Side-chain swaps in an antibody Fv against a MerR-type domain

The starting design was an antibody Fv modelled against an HTH MerR-type domain-containing protein from an unclassified Candidatus Omnitrophota bacterium. All structures and binding effects here were computed, not measured.

Target: MATSSRLYGSIEAAKEIGISLRQLYHWVDSLRVVTPKRYPYGMRKFRRFTEKDILTLRKMKEIVDWGYTLTAAVNMLKEQQSTSDGTANHE

Starting design: VH: EVQLVESGGGLVKPGGSLRLSCAASGFTFSRYPMNWVRQAPGKGLEWVGRILPKTFNYPTDYAAPVKGRFTISRDDSKNTLYLQMNSLKSEDTAVYYCTTRQTYYRDGPLTEYWGQGTLVTVSS VL: QSVLTQPPSVSGAPGQRVTISCTGSSSNVIGGNSVYWYQQLPGTAPKLIIYGNSNRESGVPDRFSASKSGPSASLAITGLQAEDEADYYCQSATDTGGSSIVFGTGTKVTVL

Modelled complex:
């Protein structure tokens, strides 16, 4: 079944998450919270964020706002994903 | 009309135990982390620890001076946060506050609520 | 334990500007982590006034402002008023001690 998923540019993504564009670039490029695909357009490359990327980044913001360091927040996101996939994949 | 009300403070001798409660109302208690913060008389604020909500399966974190002696728990069915304090020391004397921070996406402000505090005095 | 160092006190006359510094030890306490500011009036619980480095909480006058640069954060109060006399704390996070919250040492603001 083909369901068209919305893609978000960087400015749109930052607004949907509630963080600055500078924070978004740091979380994506330095911390690799998500890895959006980059598409060439002329001499530039544009990031495209999926809805799943937006949801992951919203979780990141929530954990950071709760008073965790950026490093701890990244690790907590990875642990949640591994727990969900790990129990299903060990068979 | 969010309210947080601490109770259970009092006078206790060194080495003793005490259990604090924080009754919550006016919000969906089970969705948010809860923190304990203390302030010794005439001194600054000191974070004691935190407990995360059910979604994370209730992990706890503690400040070094209380780790191993204090235990944070919560009962979401009673909208109540607890702090079990064992092996109390004179340096644990403080007003104890419970607090919660609520985050918003897009344009909502971050909101933080504090109780009035309950005094714990550890003295021989 | 990680430390956020603040001056013990600052003072100013009504209408003046005062600033409060908040400097982390050489760890990653302030670096990329958010900084929060609290006001505590005598005999009351602390109140959050700044979140996310520089955002004012609802109802906080715009004469309060904050910024962060490297290992340091700063709170400024312009147009100082008598009701601003309080203790002020910065707060951030640290990985020391298992992802702890840390408060600054506190600053008493006195209005002359």
């Amino acid at each position: 079944m083909a369901t068209s998923s919305r893609l978000y540019g960087s400015i749109e993504a930052a607004k949907e998450i509630g963080i600055s564009l500078r924070q978004l670039y740091h979380w994506v490029d330095s911390l690799r919270v998500v890895t959006p695909k980059r598409y060439p357009y002329g001499m530039r490359k544009f990031r495209r964020f999926t809805e799943k990327d937006i949801l992951t980044l919203r979780k990141m913001k929530e954990i950071v706002d709760w008073g965790y360091t950026l490093t701890a927040a990244v690790n907590m996101l990875k642990e949640q994903q591994s727990t969900s996939d790990g129990t299903a994949n060990h068979e | 009309e969010v309210q947080l009300v601490e109770s259970g403070g009092g006078l206790v001798k060194p080495g003793g135990s005490l259990r604090l409660s924080c009754a919550a109302s006016g919000f969906t208690f089970s969705r948010y982390p809860m923190n304990w913060v203390r302030q010794a008389p005439g001194k600054g604020l000191e974070w004691v620890g935190r407990i995360l909500p059910k979604t994370f399966n209730y992990p706890t974190d503690y400040a070094a001076p209380v780790k191993g002696r204090f235990t944070i728990s919560r009962d979401d069915s009673k909208n109540t946060l607890y702090l079990q304090m064992n092996s109390l020391k004179s340096e644990d004397t403080a007003v104890y506050y419970c607090t919660t921070r609520q985050t918003y996406y897009r344009d909502g402000p971050l909101t933080e609520y504090w109780g009035q505090g309950t005094l714990v005095t550890v003295s021989s | 334990q990680s430390v956020l160092t603040q001056p013990p006190s600052v003072s100013g006359a009504p209408g003046q500007r005062v600033t409060i510094s908040c400097t982390g030890s050489s760890s990653n306490v302030i670096g990329g982590n958010s900084v929060y500011w609290y006001q505590q009036l005598p005999g009351t619980a602390p109140k959050l006034i700044i979140y996310g480095n520089s955002n004012r909480e609802s109802g906080v006058p715009d004469r309060f402002s904050a910024s962060k640069s490297g290992p340091s954060a700063s709170l400024a109060i312009t147009g100082l008023q008598a009701e601003d006399e309080a203790d002020y704390y910065c707060q951030s996070a640290t990985d020391t001690g298992g992802s702890s919250i840390v408060f600054g040492t506190g600053t008493k603001v006195t209005v002359l």

Residues are numbered sequentially along each chain. The Fv sat over the end of a target helix and the following loop, Gly67 to Thr69. Heavy-chain CDR-H1 and CDR-H2 gathered around target Trp66, while CDR-H3 lay along the helix from Arg58 to Asp65. Light-chain CDR-L1 and CDR-L3 met the loop, and heavy-chain Arg50 and Asp61 hydrogen-bonded to target Tyr68. Each mutant was made from, and compared with, the best design so far, called the working design.

The first mutant combined heavy-chain Arg31Lys + Phe56Tyr + Tyr105Phe with light-chain Asp95Gly. Arg31 had grazed target Trp66, Phe56 had packed against Ile63, Trp66, Met76 and Gln80, Tyr105 had rested on Arg58, and Asp95 had hydrogen-bonded to Thr69. The result was a large predicted loss, with no dependable pose. Glycine cannot supply the aspartate's side-chain hydrogen bond, but no swap could be singled out.

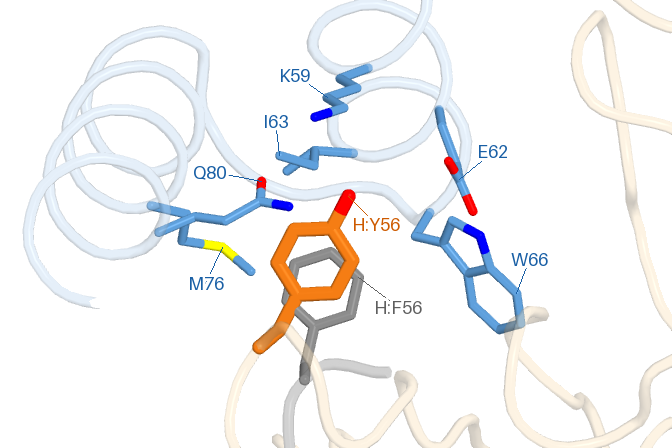
Heavy-chain Phe56Tyr near target Ile63, Trp66 and Met76, with the old side chain gray, the new one orange and the target blue. Only one of the repeated predictions is pictured each time, with dashes for its possible hydrogen bonds; the description keeps to bonds found in a majority of the models.

Next came heavy-chain Arg101Asp + Tyr104Gln + Arg106Thr with light-chain Asp95Tyr. These positions had hydrogen-bonded to the target's Asp65 backbone, bonded to Lys61 through the binder's backbone, salt-bridged to Glu16 and bonded to Thr69, respectively. The set was expected to hurt badly, and its placement was uncertain. Removing positive charge near target Glu16 and Asp65 may have contributed.

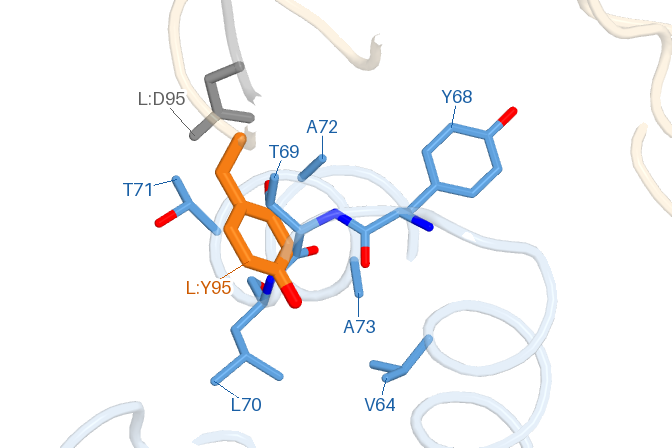
Light-chain Asp95Tyr, overlaid on the earlier pose, near target Tyr68, Thr69 and Leu70.

Heavy-chain Thr103Val changed a residue that hydrogen-bonded to target Lys61 and Asp65 and lay against Glu62. It was predicted to diminish binding, and no reliable pose emerged. Valine is nearly threonine's shape but lacks the hydroxyl, so this charged patch probably needed a polar partner.

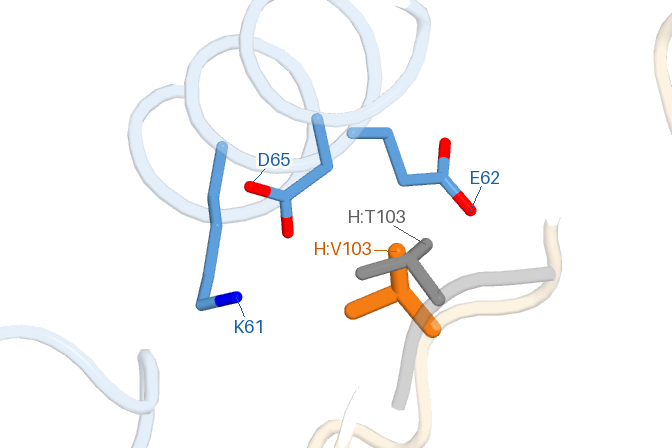
Heavy-chain Thr103Val beside target Lys61, Glu62 and Asp65.

Heavy-chain Arg101Ile + Tyr104Glu was paired with light-chain Gly32Leu + Tyr36Arg. Arg101 and Tyr104 had made their bonds to target Asp65 and Lys61, while Gly32 had skimmed Leu70 and Tyr36 had brushed Val64 and Asp65. A large predicted loss followed. Without a trustworthy pose, the contacts could not explain it.

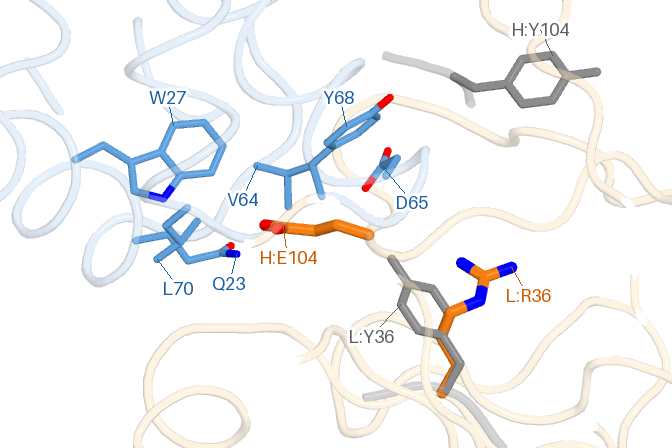
Heavy-chain Tyr104Glu and light-chain Tyr36Arg, overlaid on the earlier pose, near target Val64 and Asp65.

Light-chain Ser99Ala removed the hydroxyl from a residue resting on target Tyr68. Predicted binding was essentially unchanged, and the swap was not kept. Alanine made the same contact, suggesting that the hydroxyl added little.

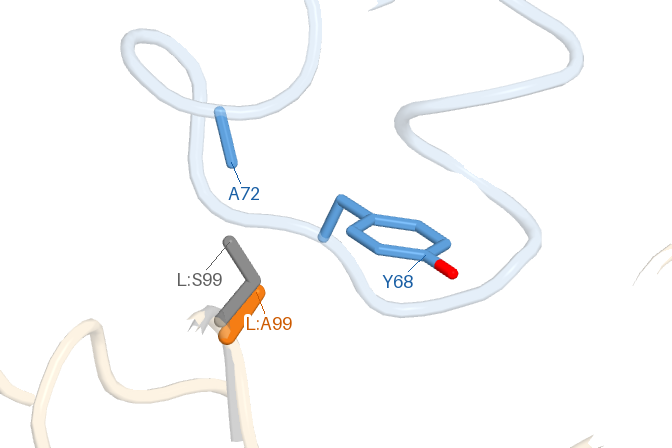
Light-chain Ser99Ala near target Tyr68 and Ala72.

Heavy-chain Arg101Tyr, on its own, replaced the hydrogen-bond donor to the target's Asp65 backbone. It was expected to hurt severely, and the complex could not be placed with confidence. Carbonyls at the end of a helix often lack partners, and a long, positive arginine probably served this one better than a rigid ring could.

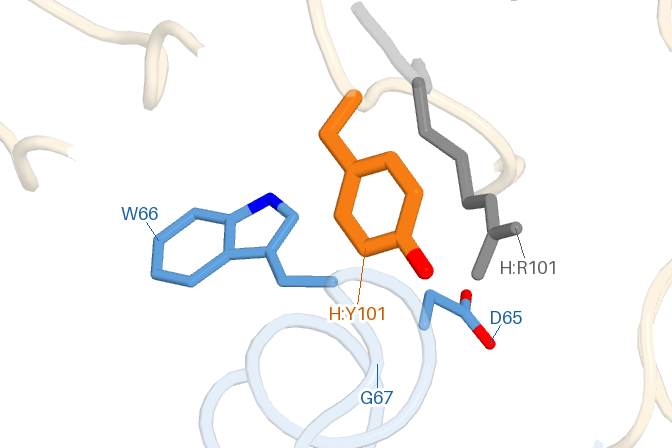
Heavy-chain Arg101Tyr near target Asp65, Trp66 and Gly67.

Light-chain Ser100Thr added a methyl group to a residue just brushing target Gly67. The prediction stayed about level, and serine was retained. Threonine touched Gly67 just as lightly, as might be expected at the rim.

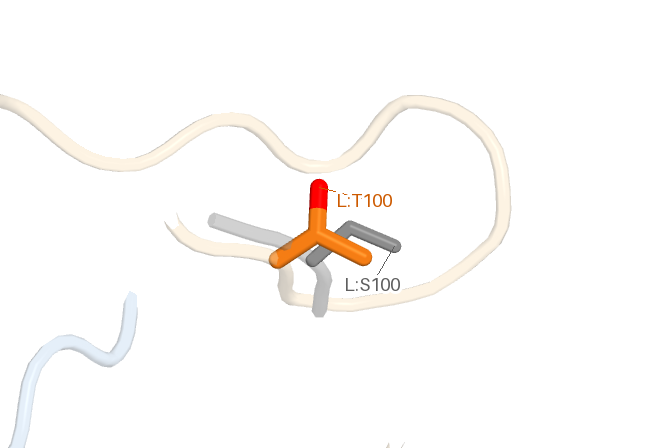
Light-chain Ser100Thr, with no target residue close enough to draw.

Heavy-chain Phe56Arg replaced the ring lying against target Ile63, Trp66, Met76 and Gln80. This brought a large predicted loss and no settled pose. The patch is mostly nonpolar, so it likely suited a flat ring better than a flexible, charged side chain.

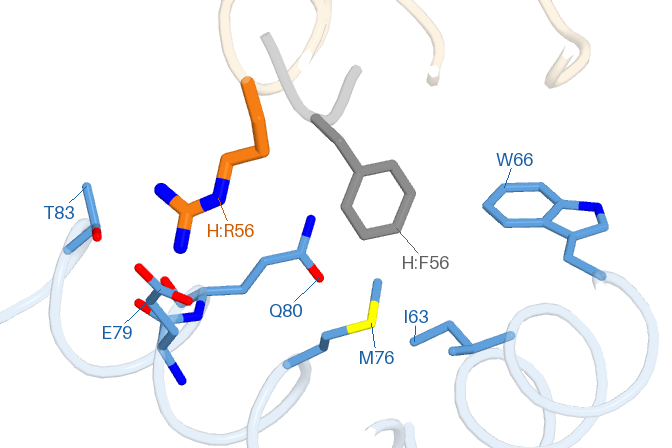
Heavy-chain Phe56Arg, overlaid on the earlier pose, near target Ile63, Trp66, Met76 and Gln80.

Another mutant joined heavy-chain Arg31Val + Arg106Asp + Leu110Tyr to light-chain Asp95Ser. The old residues had, in order, grazed target Trp66, salt-bridged to Glu16, packed against Asp65 and bonded to Thr69. It was predicted to diminish binding sharply, and its pose was unresolved. Asp106 would face the like charge of Glu16, one plausible cause among several.

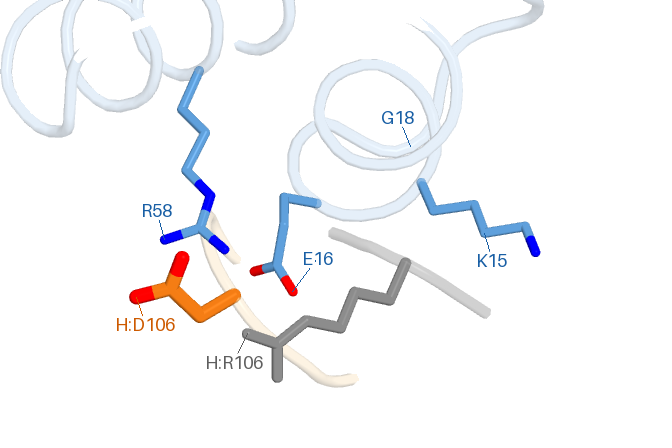
Heavy-chain Arg106Asp, overlaid on the earlier pose, near target Glu16 and Arg58.

Heavy-chain Arg50Tyr altered a residue that both lay against and hydrogen-bonded to target Tyr68. The swap was expected to hurt, and gave no firm placement. Tyrosine perhaps could not reproduce the reach and bonding geometry of arginine.

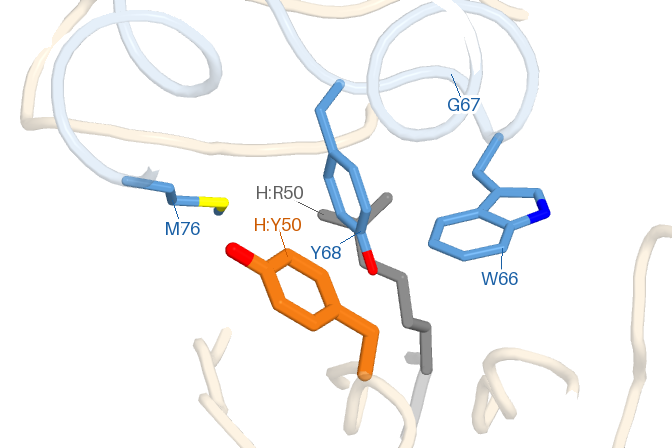
Heavy-chain Arg50Tyr near target Trp66, Gly67 and Tyr68.

Light-chain Ser34Tyr enlarged a CDR-L1 residue that had only skimmed target Val64. It gave a predicted gain and became the working design. The tyrosine packed against Val64 and Gln23 and hydrogen-bonded to Gln23. It apparently filled space that serine had left empty, carrying a hydroxyl out to a neighbouring target helix.

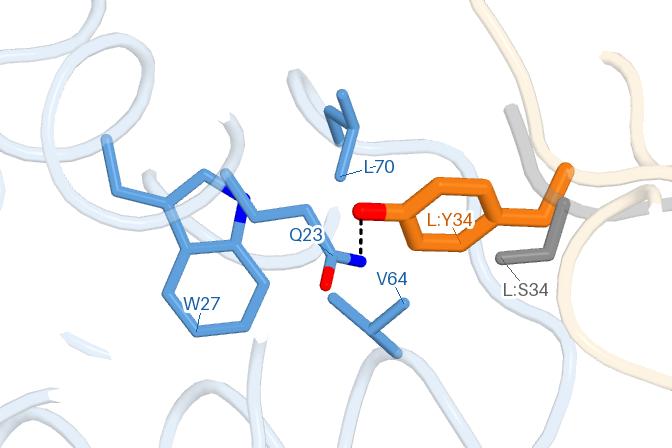
Light-chain Ser34Tyr among target Gln23, Trp27, Val64 and Leu70.

On that background came heavy-chain Pro33Ile + Tyr105Ile + Arg106Lys with light-chain Ser99Tyr. Pro33 had packed against target Trp66, Tyr105 had lain on Arg58 and now also bonded to Glu62, Arg106 had paired with Glu16, and Ser99 had touched Tyr68. The predicted loss was large, and no credible pose remained. Lysine kept the charge, so altered packing was a possible but untested cause.

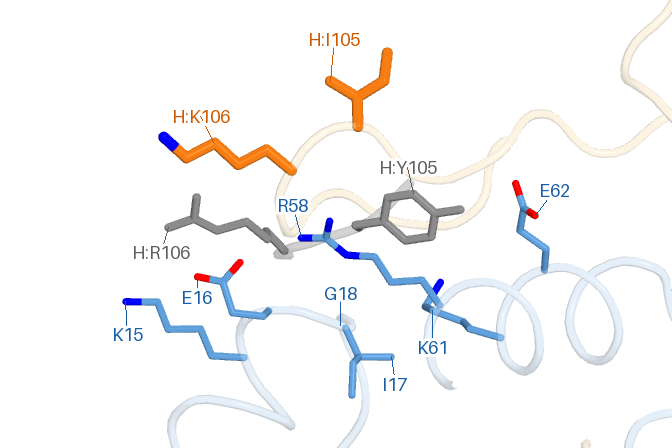
Heavy-chain Tyr105Ile + Arg106Lys, overlaid on the earlier pose, near target Glu16, Arg58 and Glu62.

Heavy-chain Arg31Lys + Phe56Tyr + Tyr105Phe was then combined with light-chain Gly32Asp. Arg31 had grazed target Trp66, Phe56 had covered the patch around Met76, Tyr105 had contacted Arg58 and Glu62, and Gly32 had skimmed Leu70. The set was predicted to boost binding, and all four swaps were carried forward.

Lys31 still only grazed target Trp66, and Tyr56 kept Ile63, Trp66 and Met76 but left Gln80. Phe105 gave up the Glu62 bond and packed against Ile17, Arg58 and Lys61. Light-chain Asp32 hydrogen-bonded to target His26 and packed against Leu70, while Tyr34 gained Leu70 packing and a bond to Trp27. A fuller CDR-L1 footprint may have helped, though no swap was isolated. The same heavy-chain swaps had been in the first mutant, casting suspicion on light-chain Asp95Gly there, although that mutant also lacked Asp32 and Tyr34.

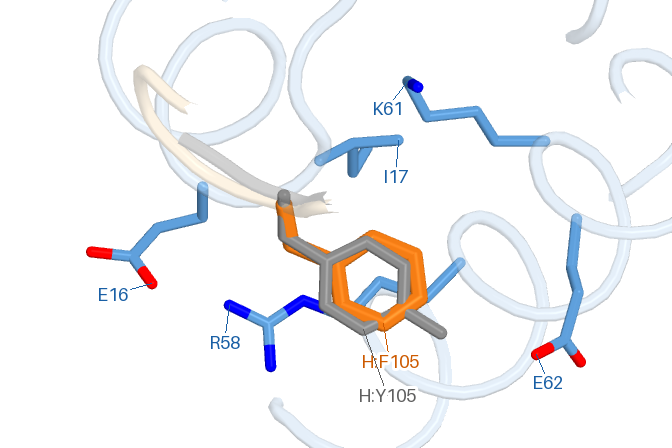
Heavy-chain Tyr105Phe near target Ile17, Arg58, Lys61 and Glu62.

Light-chain Ser100Pro changed a CDR-L3 residue that by now had no lasting target contact. It was expected to help and joined the working design. Proline made no steady contact either. Heavy-chain Arg50 gained a bond to the target's Gly67 backbone, while light-chain Tyr36 lost one to the Val64 backbone and Ser99 left Tyr68. Proline may have stiffened the loop, but the contacts alone did not explain the gain.

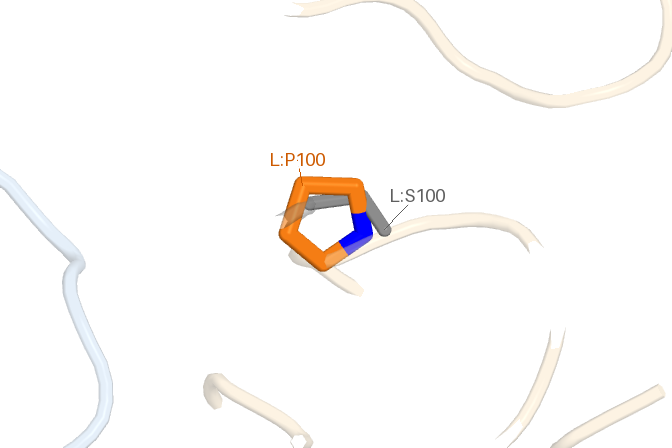
Light-chain Ser100Pro, with no target residue near enough to draw.

Heavy-chain Tyr32Ser shrank a CDR-H1 residue that had no consistent contact with the target. The predicted effect was neutral, and tyrosine stayed. Serine made no steady contact either, so the position probably contributed little directly.

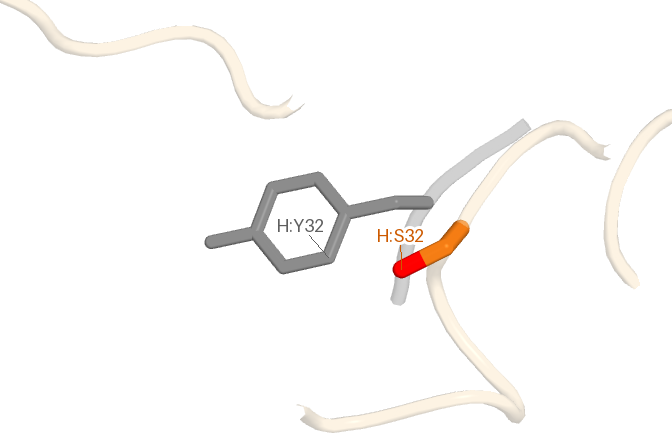
Heavy-chain Tyr32Ser, with no target residue within drawing range.

Heavy-chain Pro53Arg + Arg101Leu + Phe105Trp was combined with light-chain Ile101Trp. Pro53 had rested on target Trp66, Arg101 had bonded to the Asp65 backbone, Phe105 had packed against Arg58 and Lys61, and Ile101 had covered Gly67. A large predicted loss resulted, without a convincing pose. Losing Arg101 fitted the earlier pattern, though the bulkier side chains may also have crowded the interface.

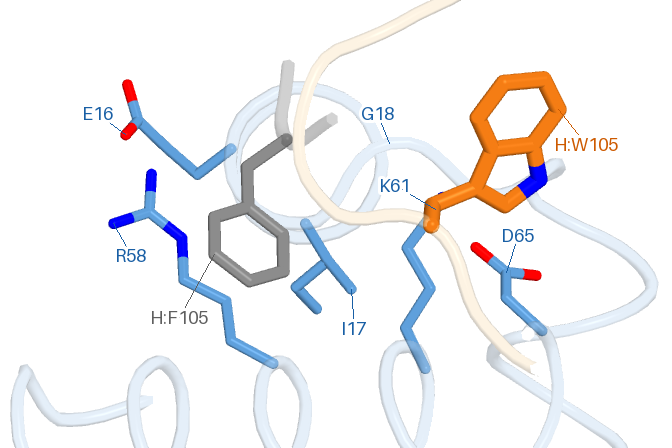
Heavy-chain Phe105Trp, overlaid on the earlier pose, near target Ile17, Arg58 and Lys61.

The best design overall carried heavy-chain Arg31Lys + Phe56Tyr + Tyr105Phe and light-chain Gly32Asp + Ser34Tyr + Ser100Pro. It showed a large predicted gain over the start, with a moderately confident interface.

Final design: VH: EVQLVESGGGLVKPGGSLRLSCAASGFTFSKYPMNWVRQAPGKGLEWVGRILPKTYNYPTDYAAPVKGRFTISRDDSKNTLYLQMNSLKSEDTAVYYCTTRQTYFRDGPLTEYWGQGTLVTVSS VL: QSVLTQPPSVSGAPGQRVTISCTGSSSNVIGDNYVYWYQQLPGTAPKLIIYGNSNRESGVPDRFSASKSGPSASLAITGLQAEDEADYYCQSATDTGGSPIVFGTGTKVTVL

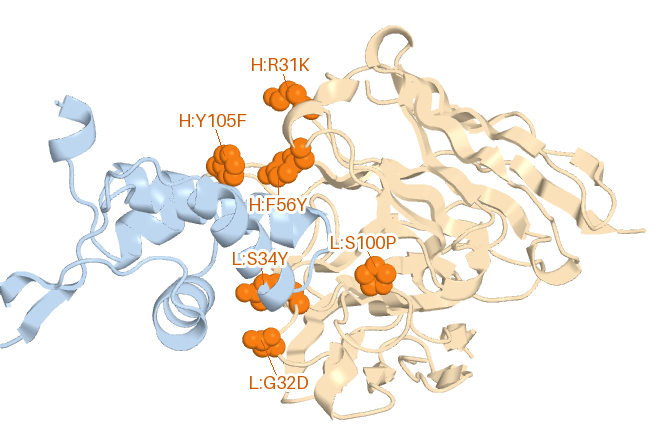
The whole final complex, with the target pale blue, the binder pale orange and the side chains that differ from the start as orange spheres.

For this target, the predictions favored polar partners along the Lys61 to Gly67 stretch: heavy-chain Arg101 for the Asp65 backbone, a small hydroxyl-bearing side chain at heavy-chain 103, and Arg50 for Gly67 and Tyr68. They favored an aromatic ring at heavy-chain 56 over target Trp66 and Met76, and a tyrosine at light-chain 34 reaching Gln23, Trp27, Val64 and Leu70. Proline at light-chain 100 also helped the prediction, apparently indirectly.

Support was less direct, coming only from combined swaps, for heavy-chain Arg106 at target Glu16, a ring at heavy-chain 105, and light-chain Asp32 and Asp95 at target His26 and Thr69. The predictions argued against replacing heavy-chain Arg50 or Arg101, removing the Thr103 hydroxyl, or putting arginine on the nonpolar patch. They favored keeping those anchors and extending CDR-L1 onto nearby uncovered surface.